# Minibinder variants against holo-[acyl-carrier-protein] synthase

The target is bacterial holo-[acyl-carrier-protein] synthase.

Target sequence: MILMDISDIFIGTDIVDVSRVKLSLEKQGKRFRDRIFSNAEQNYCDEKPLPEIHFSGKFAAKESIIKAIKSSGYKKVIPFNKIEIINSEFGAPNVLLDIDLLGDCKVSISHTNTHAIAMAIFISA

Starting binder: SPRDTPAGARNIFQRDFEAGFAELAALAGDSKSLHRAMRFLRQEYRRIKRFFSSIKEGDKPVLGLANIIASTLLAVLRLIIEKAKAQ

Structure prediction before any mutation:
Amino acid sequence: MILMDISDIFIGTDIVDVSRVKLSLEKQGKRFRDRIFSNAEQNYCDEKPLPEIHFSGKFAAKESIIKAIKSSGYKKVIPFNKIEIINSEFGAPNVLLDIDLLGDCKVSISHTNTHAIAMAIFISA
Amino acid sequence: SPRDTPAGARNIFQRDFEAGFAELAALAGDSKSLHRAMRFLRQEYRRIKRFFSSIKEGDKPVLGLANIIASTLLAVLRLIIEKAKAQ
Repeated sequence: MILMDISDIFIGTDIVDVSRVKLSLEKQGKRFRDRIFSNAEQNYCDEKPLPEIHFSGKFAAKESIIKAIKSSGYKKVIPFNKIEIINSEFGAPNVLLDIDLLGDCKVSISHTNTHAIAMAIFISA
Repeated sequence: SPRDTPAGARNIFQRDFEAGFAELAALAGDSKSLHRAMRFLRQEYRRIKRFFSSIKEGDKPVLGLANIIASTLLAVLRLIIEKAKAQ
């Protein structure tokens, strides 16, 4: 078995208050949506009974991913819409990165009606 | 039960994290990569501690979230420790 070098693992977490994301969705509308989320992500969230919870989950996930990547020494600005969180048939989040970076990224997301959390692991190449 | 309150759960998390962090510190030596990992682990630890401190007494769903993210950080810390021992 090939051992992975520990220096290649980076983490990030985020904790999001759903009411703050709901306020941003209300005040900024399409501008906030399109700056942060892809059309696929917006469609996914809008299908839910309480879309703001799922928007908050994806927002927390993207914040966590950016933290993990930045901690690896990546210096460039990472636009939120260059990170896409696509859910599998069973709801598991998968990370798609549209940035010039070699590595693998995993994220987990959990929420209540009031808070969303995420944790990301970035494994650099 | 201490684990059923935000303050009690925070104290258990703090105890477990600090024990694991001290173990990692003893393994790190002069390794820049392990010290970088320790710095980021400590930052996330402080964020999670602040989250526990913000939870209203009796808010069990939010306490559940805090316990999830805390357990995840402890699992990552344990993974890093075991990888460091294997080298």

All structures and binding changes here are computed predictions, not laboratory measurements.

## 1. Ile68 to Tyr

Checked in silico, Ile68 to Tyr in binder helix 3 looks like a downgrade. The isoleucine rests against target Ile117, whereas the tyrosine variant cannot be placed reliably on the target. The larger ring may not fit, though no dependable contacts are available to show this. Ile68 stays.

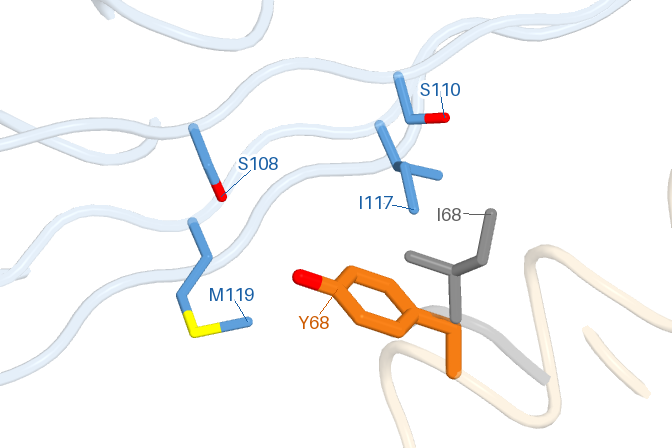
Binder Ile68 to Tyr, with the old side chain in gray, the new one in orange, and target Ser108, Ser110, Ile117 and Met119 in blue. Each close-up shows one of several predicted models, with close polar atoms joined by dashes; a bond that most other predictions lack is treated as absent in the text.

## 2. Arg36 to Leu

With Arg36 to Leu in helix 2, the binder's hold is predicted to stay about the same. Arginine only grazes target Phe10 and Ser71, and leucine only Ser71, so the charge probably contributes little here. The mutation is not kept.

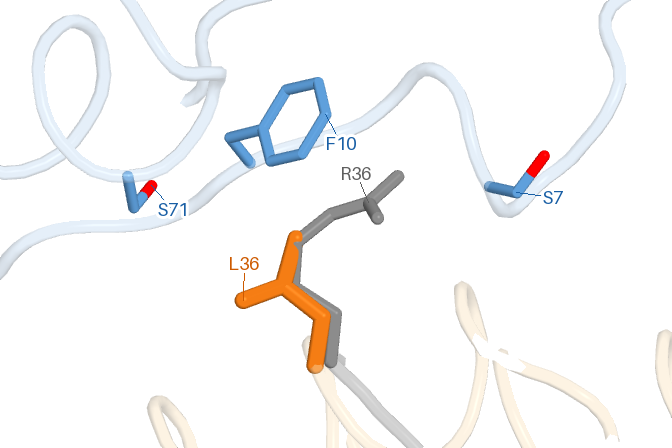
Binder Arg36 to Leu beside target Ser7, Phe10 and Ser71.

## 3. Leu34 to Ile

The Leu34 to Ile variant, in helix 2, is compared with the working design, and its predicted binding is equivalent. Both hydrophobic side chains just brush target Ile6, which may be why moving the branch point matters so little. Leu34 stays.

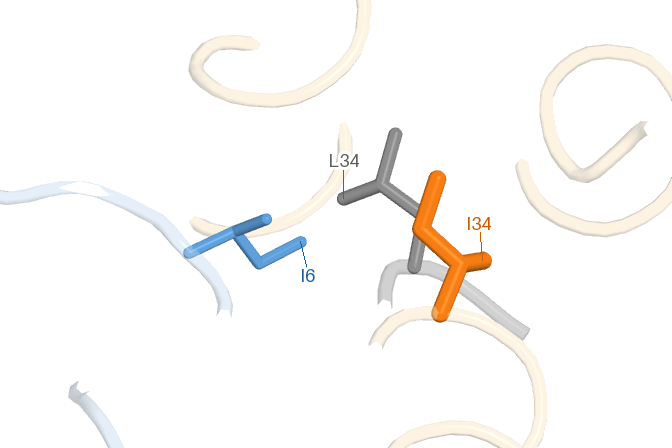
Binder Leu34 to Ile beside target Ile6.

## 4. Lys83 to Phe

Modelled in helix 3, Lys83 to Phe looks like a wash. Either residue lies against target Ile6, suggesting that the ring offers no more than lysine's hydrocarbon stem already does. Lys83 is retained.

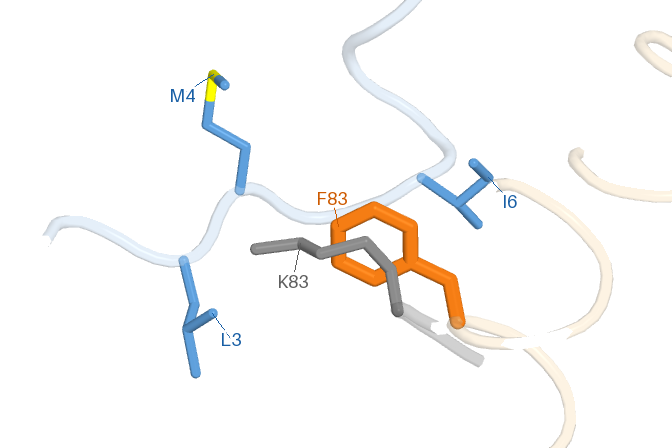
Binder Lys83 to Phe with target Leu3, Met4 and Ile6.

## 5. Phe51 to Tyr and Leu65 to Met

With Phe51 to Tyr in helix 2 and Leu65 to Met in helix 3, the binder's hold is expected to loosen. Beforehand, Phe51 meets target Ile15 and His115, while Leu65 nestles among target Ser110, His111, Thr112, His115 and Ile117. The variant yields no trustworthy bound structure. The added hydroxyl, the more flexible methionine or both could be responsible, and neither mutation is kept.

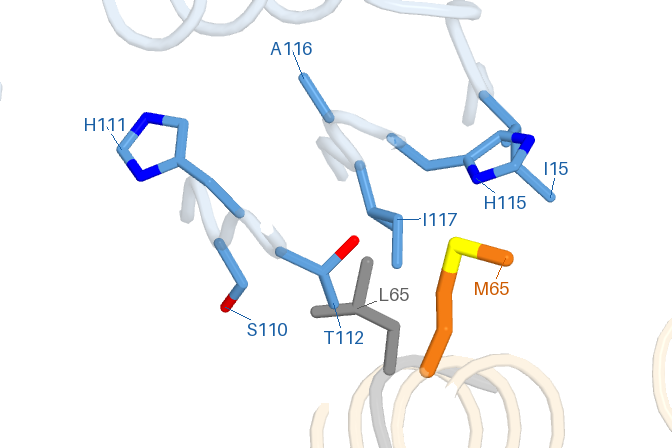
Binder Leu65 to Met among target residues including Ser110, His111, Thr112, His115 and Ile117.

## 6. Pro61 to Thr

Set against the working design, the Pro61 to Thr variant in helix 3 is predicted to bind far worse. Proline sits against target Thr112, and with threonine the binder's placement becomes uncertain. That contact alone hardly explains so large a drop; the rigid ring may also shape this end of the helix. Pro61 stays.

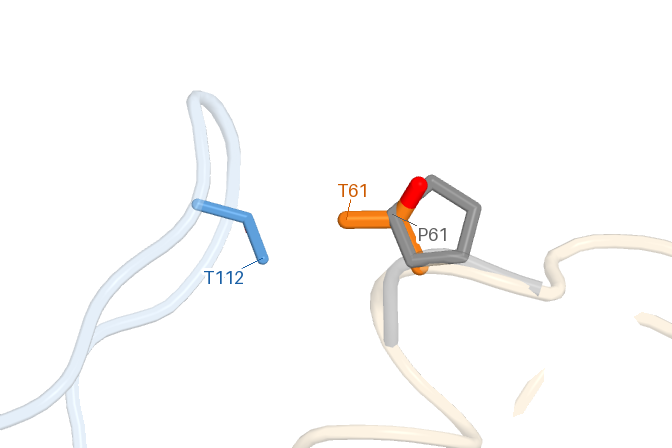
Binder Pro61 to Thr beside target Thr112.

## 7. Ile69 to Leu

Checked in silico, Ile69 to Leu in helix 3 looks like an upgrade. Leucine keeps isoleucine's contacts with target Thr13, Ile15 and Ile117 and also reaches Met119. Branching farther from the backbone seems to suit this largely hydrophobic strand surface, even though binder Arg47 loses its salt bridge to target Asp14. Leu69 enters the working design.

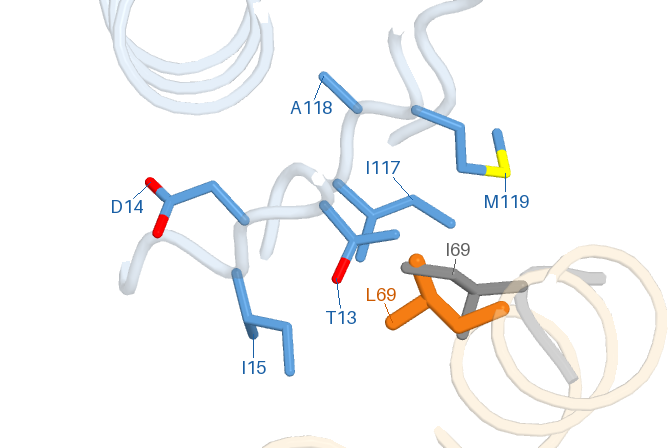
Binder Ile69 to Leu facing target residues including Thr13, Ile15, Ile117 and Met119.

## 8. Ala37 to Gln and Phe40 to Asn

Provided Ala37 to Gln and Phe40 to Asn are both present in helix 2, the binder's hold is predicted to tighten greatly. Ala37 has no consistent contact, whereas Gln37 lies against target Asp8 and Phe10 and hydrogen-bonds to Asp8 and the Ile9 backbone. Phe40 simply leans on target Ser71; Asn40 touches both Phe10 and Ser71 and hydrogen-bonds to Ser71 and the Ile11 backbone.

Nearby, binder Ser33 gains a hydrogen bond to target Asp8. Binder Glu44 settles against target Ile11 and Gly12 but loses a salt bridge to Lys67, and binder Phe51 leaves target His115. Amides can both donate and accept hydrogen bonds, which plausibly suits this strand's exposed backbone. Both mutations are carried forward, though this variant cannot separate their contributions.

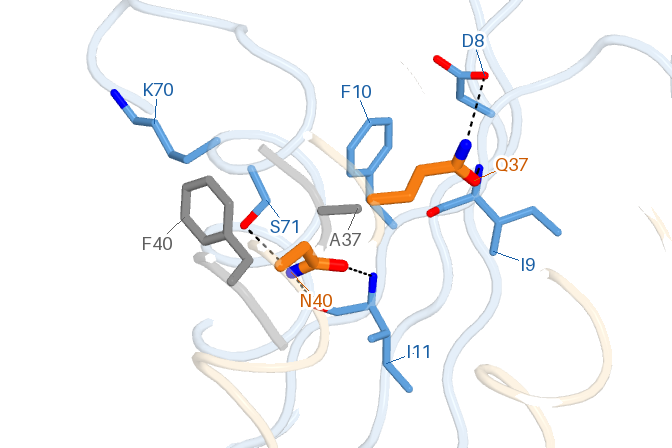
Binder Ala37 to Gln and Phe40 to Asn with target Asp8, Ile9, Phe10, Ile11, Lys70 and Ser71.

## 9. Ser33 to Arg

The Ser33 to Arg variant, in helix 2, roughly matches the working design in computed binding. Serine's hydrogen bond to target Asp8 gives way to a salt bridge and packing with the same residue. Losses elsewhere may offset this: binder Arg47 no longer bonds to the target Thr13 backbone, and binder Leu69 leaves target Met119. Ser33 stays.

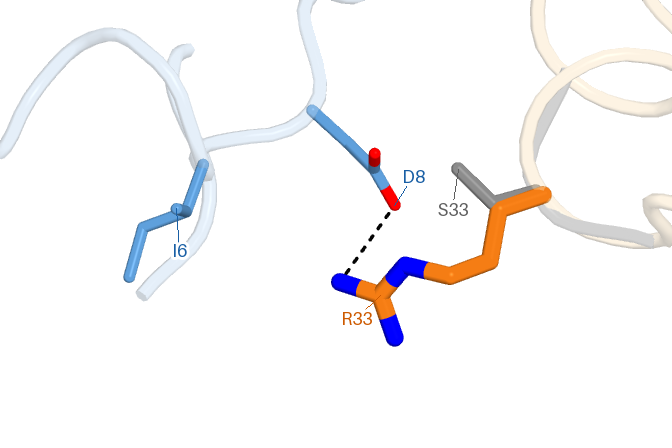
Binder Ser33 to Arg near target Ile6 and Asp8.

## 10. Asn40 to Leu

Modelled in helix 2, Asn40 to Leu looks like a large downgrade. Leucine still touches target Ser71 but loses the Phe10 contact and the hydrogen bonds to Ser71 and the Ile11 backbone. Binder Ser33 and Gln37 also let go of target Asp8. Since leucine and asparagine are similar in size, the amide probably anchors this polar network. Asn40 is retained.

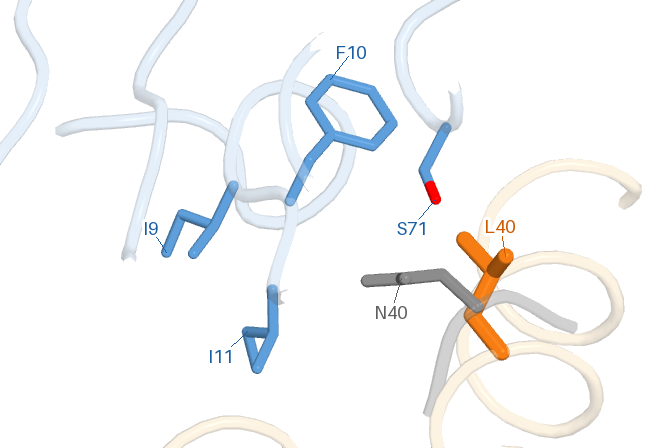
Binder Asn40 to Leu with target Ile9, Phe10, Ile11 and Ser71.

## 11. Thr72 to Gly

With Thr72 to Gly in helix 3, the binder's hold is expected to tighten. Threonine presses on target Met119, while glycine only skims Ile11 and Met119. Binder Arg47, Val76 and Lys83 gain packing with target Ile15, Ile121 and Met4, respectively, although Arg47 loses a hydrogen bond to target Thr13 and Leu69 its contact with Met119. Glycine usually destabilizes helices, but removing the side chain may let this one settle closer. Gly72 joins the working design.

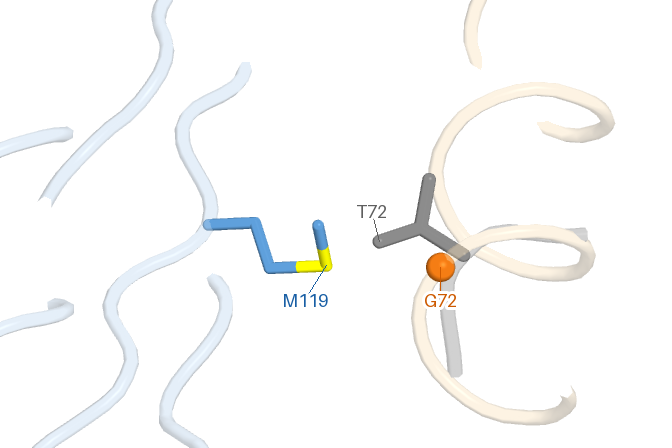
Binder Thr72 to Gly opposite target Met119.

## 12. Asn40 to Arg and Leu69 to Phe

The variant combining Asn40 to Arg in helix 2 with Leu69 to Phe in helix 3 is predicted to bind far worse than the working design. Arg40 keeps the bond to the target Ile11 backbone but loses the Ser71 hydrogen bond and Phe10 contact. Phe69 keeps leucine's partners and adds target Met119. Binder Arg47 trades packing with target Ile15 and Lys67 for a salt bridge to Asp14. Either bulkier residue might disturb the fit, and both are dropped.

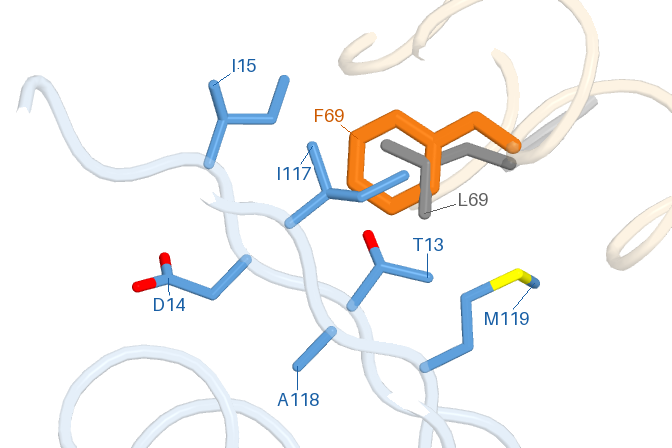
Binder Leu69 to Phe facing target residues including Thr13, Ile15, Ile117 and Met119.

## 13. Lys83 to Val

Checked in silico, Lys83 to Val in helix 3 looks like a downgrade. Lysine now lies against target Met4 and hydrogen-bonds to the Ser7 backbone. Valine makes no lasting contact, probably because it is too short, and binder Gln87 also loses its bond to the target Asp5 backbone. Lys83 stays.

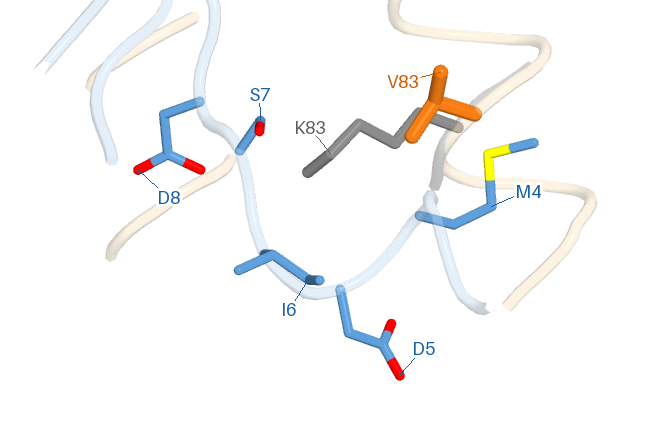
Binder Lys83 to Val beside target Met4, Asp5, Ile6, Ser7 and Asp8.

## 14. Arg47 to Thr

With Arg47 to Thr in helix 2, the binder's predicted hold is about unchanged. Arginine contacts target Ile15 and Lys67, bringing like charges together. Threonine only grazes these and Thr13, while binder Glu44 gains a salt bridge to Lys67. Better charge pairing may balance the lost packing. Arg47 remains.

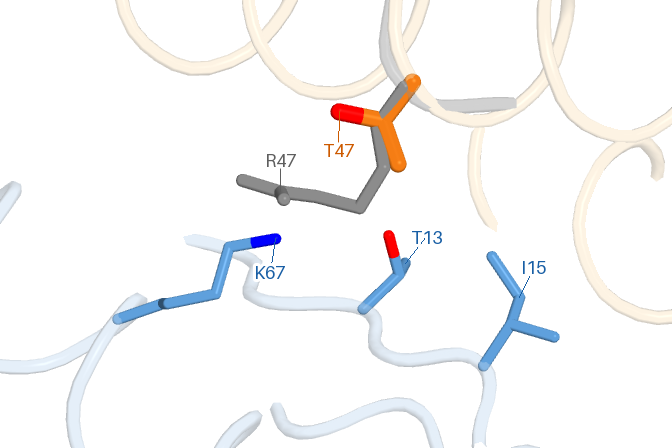
Binder Arg47 to Thr with target Thr13, Ile15 and Lys67.

## 15. Ser1 to Asn

The Ser1 to Asn variant, in the binder's N-terminal loop, is judged equivalent to the working design in modelled binding. Neither residue stays in touch with the target, which fits the lack of effect. Ser1 is retained.

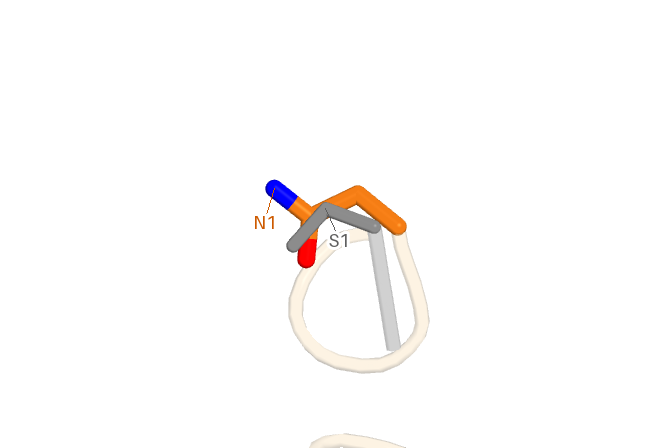
Binder Ser1 to Asn, with no target residue near enough to draw.

## 16. Leu65 to Lys

Modelled in helix 3, Leu65 to Lys looks like a wash. Lysine preserves leucine's packing with target Ser110, His111, Thr112 and Ile117 and adds a hydrogen bond to Ser110. That may compensate for losing target His115 and for binder Lys83 leaving target Met4. Leu65 stays.

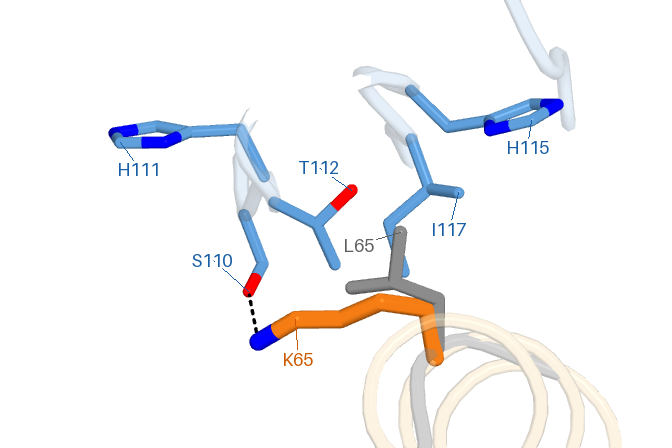
Binder Leu65 to Lys among target Ser110, His111, Thr112, His115 and Ile117.

## 17. Arg47 to Val

With Arg47 to Val in helix 2, the binder's hold is expected to stay level. Arginine's packing with target Ile15 and Lys67 fades to glancing contact, and binder Glu44 again pairs with Lys67. Valine behaves like threonine, suggesting that the salt bridge follows from removing arginine. The mutation is not kept.

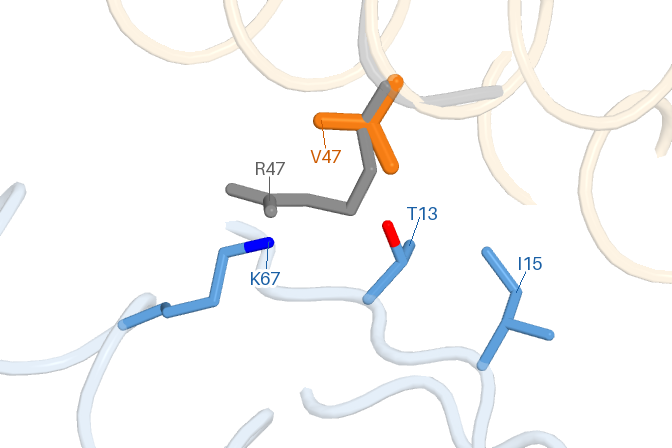
Binder Arg47 to Val with target Thr13, Ile15 and Lys67.

## The resulting design

The best design overall carries Ala37 to Gln, Phe40 to Asn, Ile69 to Leu and Thr72 to Gly. It is predicted to bind far better than the start, and its interface is modelled with confidence.

Final binder: SPRDTPAGARNIFQRDFEAGFAELAALAGDSKSLHRQMRNLRQEYRRIKRFFSSIKEGDKPVLGLANILASGLLAVLRLIIEKAKAQ

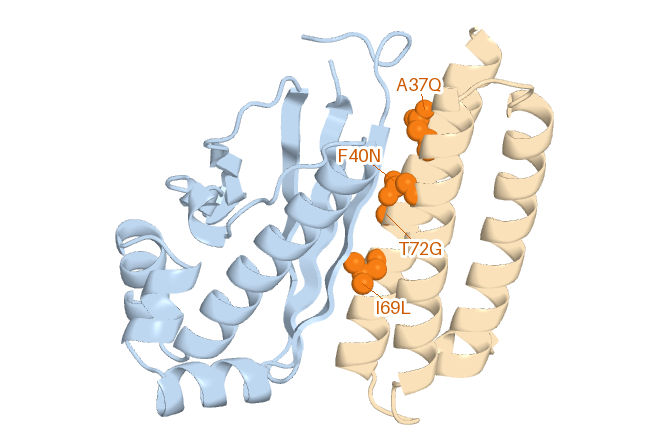
The whole final complex, with the target in pale blue, the binder in pale orange and side chains that differ from the start as orange spheres.

## What this target wants from a binder

On binder helix 2, the predictions favor polar side chains that hydrogen-bond to the target's strand backbone: Gln37 to Ile9, Asn40 to Ile11 and Glu44 to Thr13. Asn40, a small amide that also bonds to target Ser71, has the clearest support.

On helix 3, they favor aliphatic side chains at 68, 69 and 76 against the strand surface around target Ile11, Ile15, Ile117 and Ile121, with leucine preferred to isoleucine at 69. They also favor glycine over threonine at 72, proline at 61, and enough length at 83 to reach the target's N-terminal loop. Binder positions 33, 34, 36 and 47 tolerate the mutations tried, and 65 accepts lysine.

The predictions argue against leucine at 40, threonine at 61, tyrosine at 68 and valine at 83. They also disfavor Tyr51 with Met65 and Arg40 with Phe69, although these are tested only as pairs.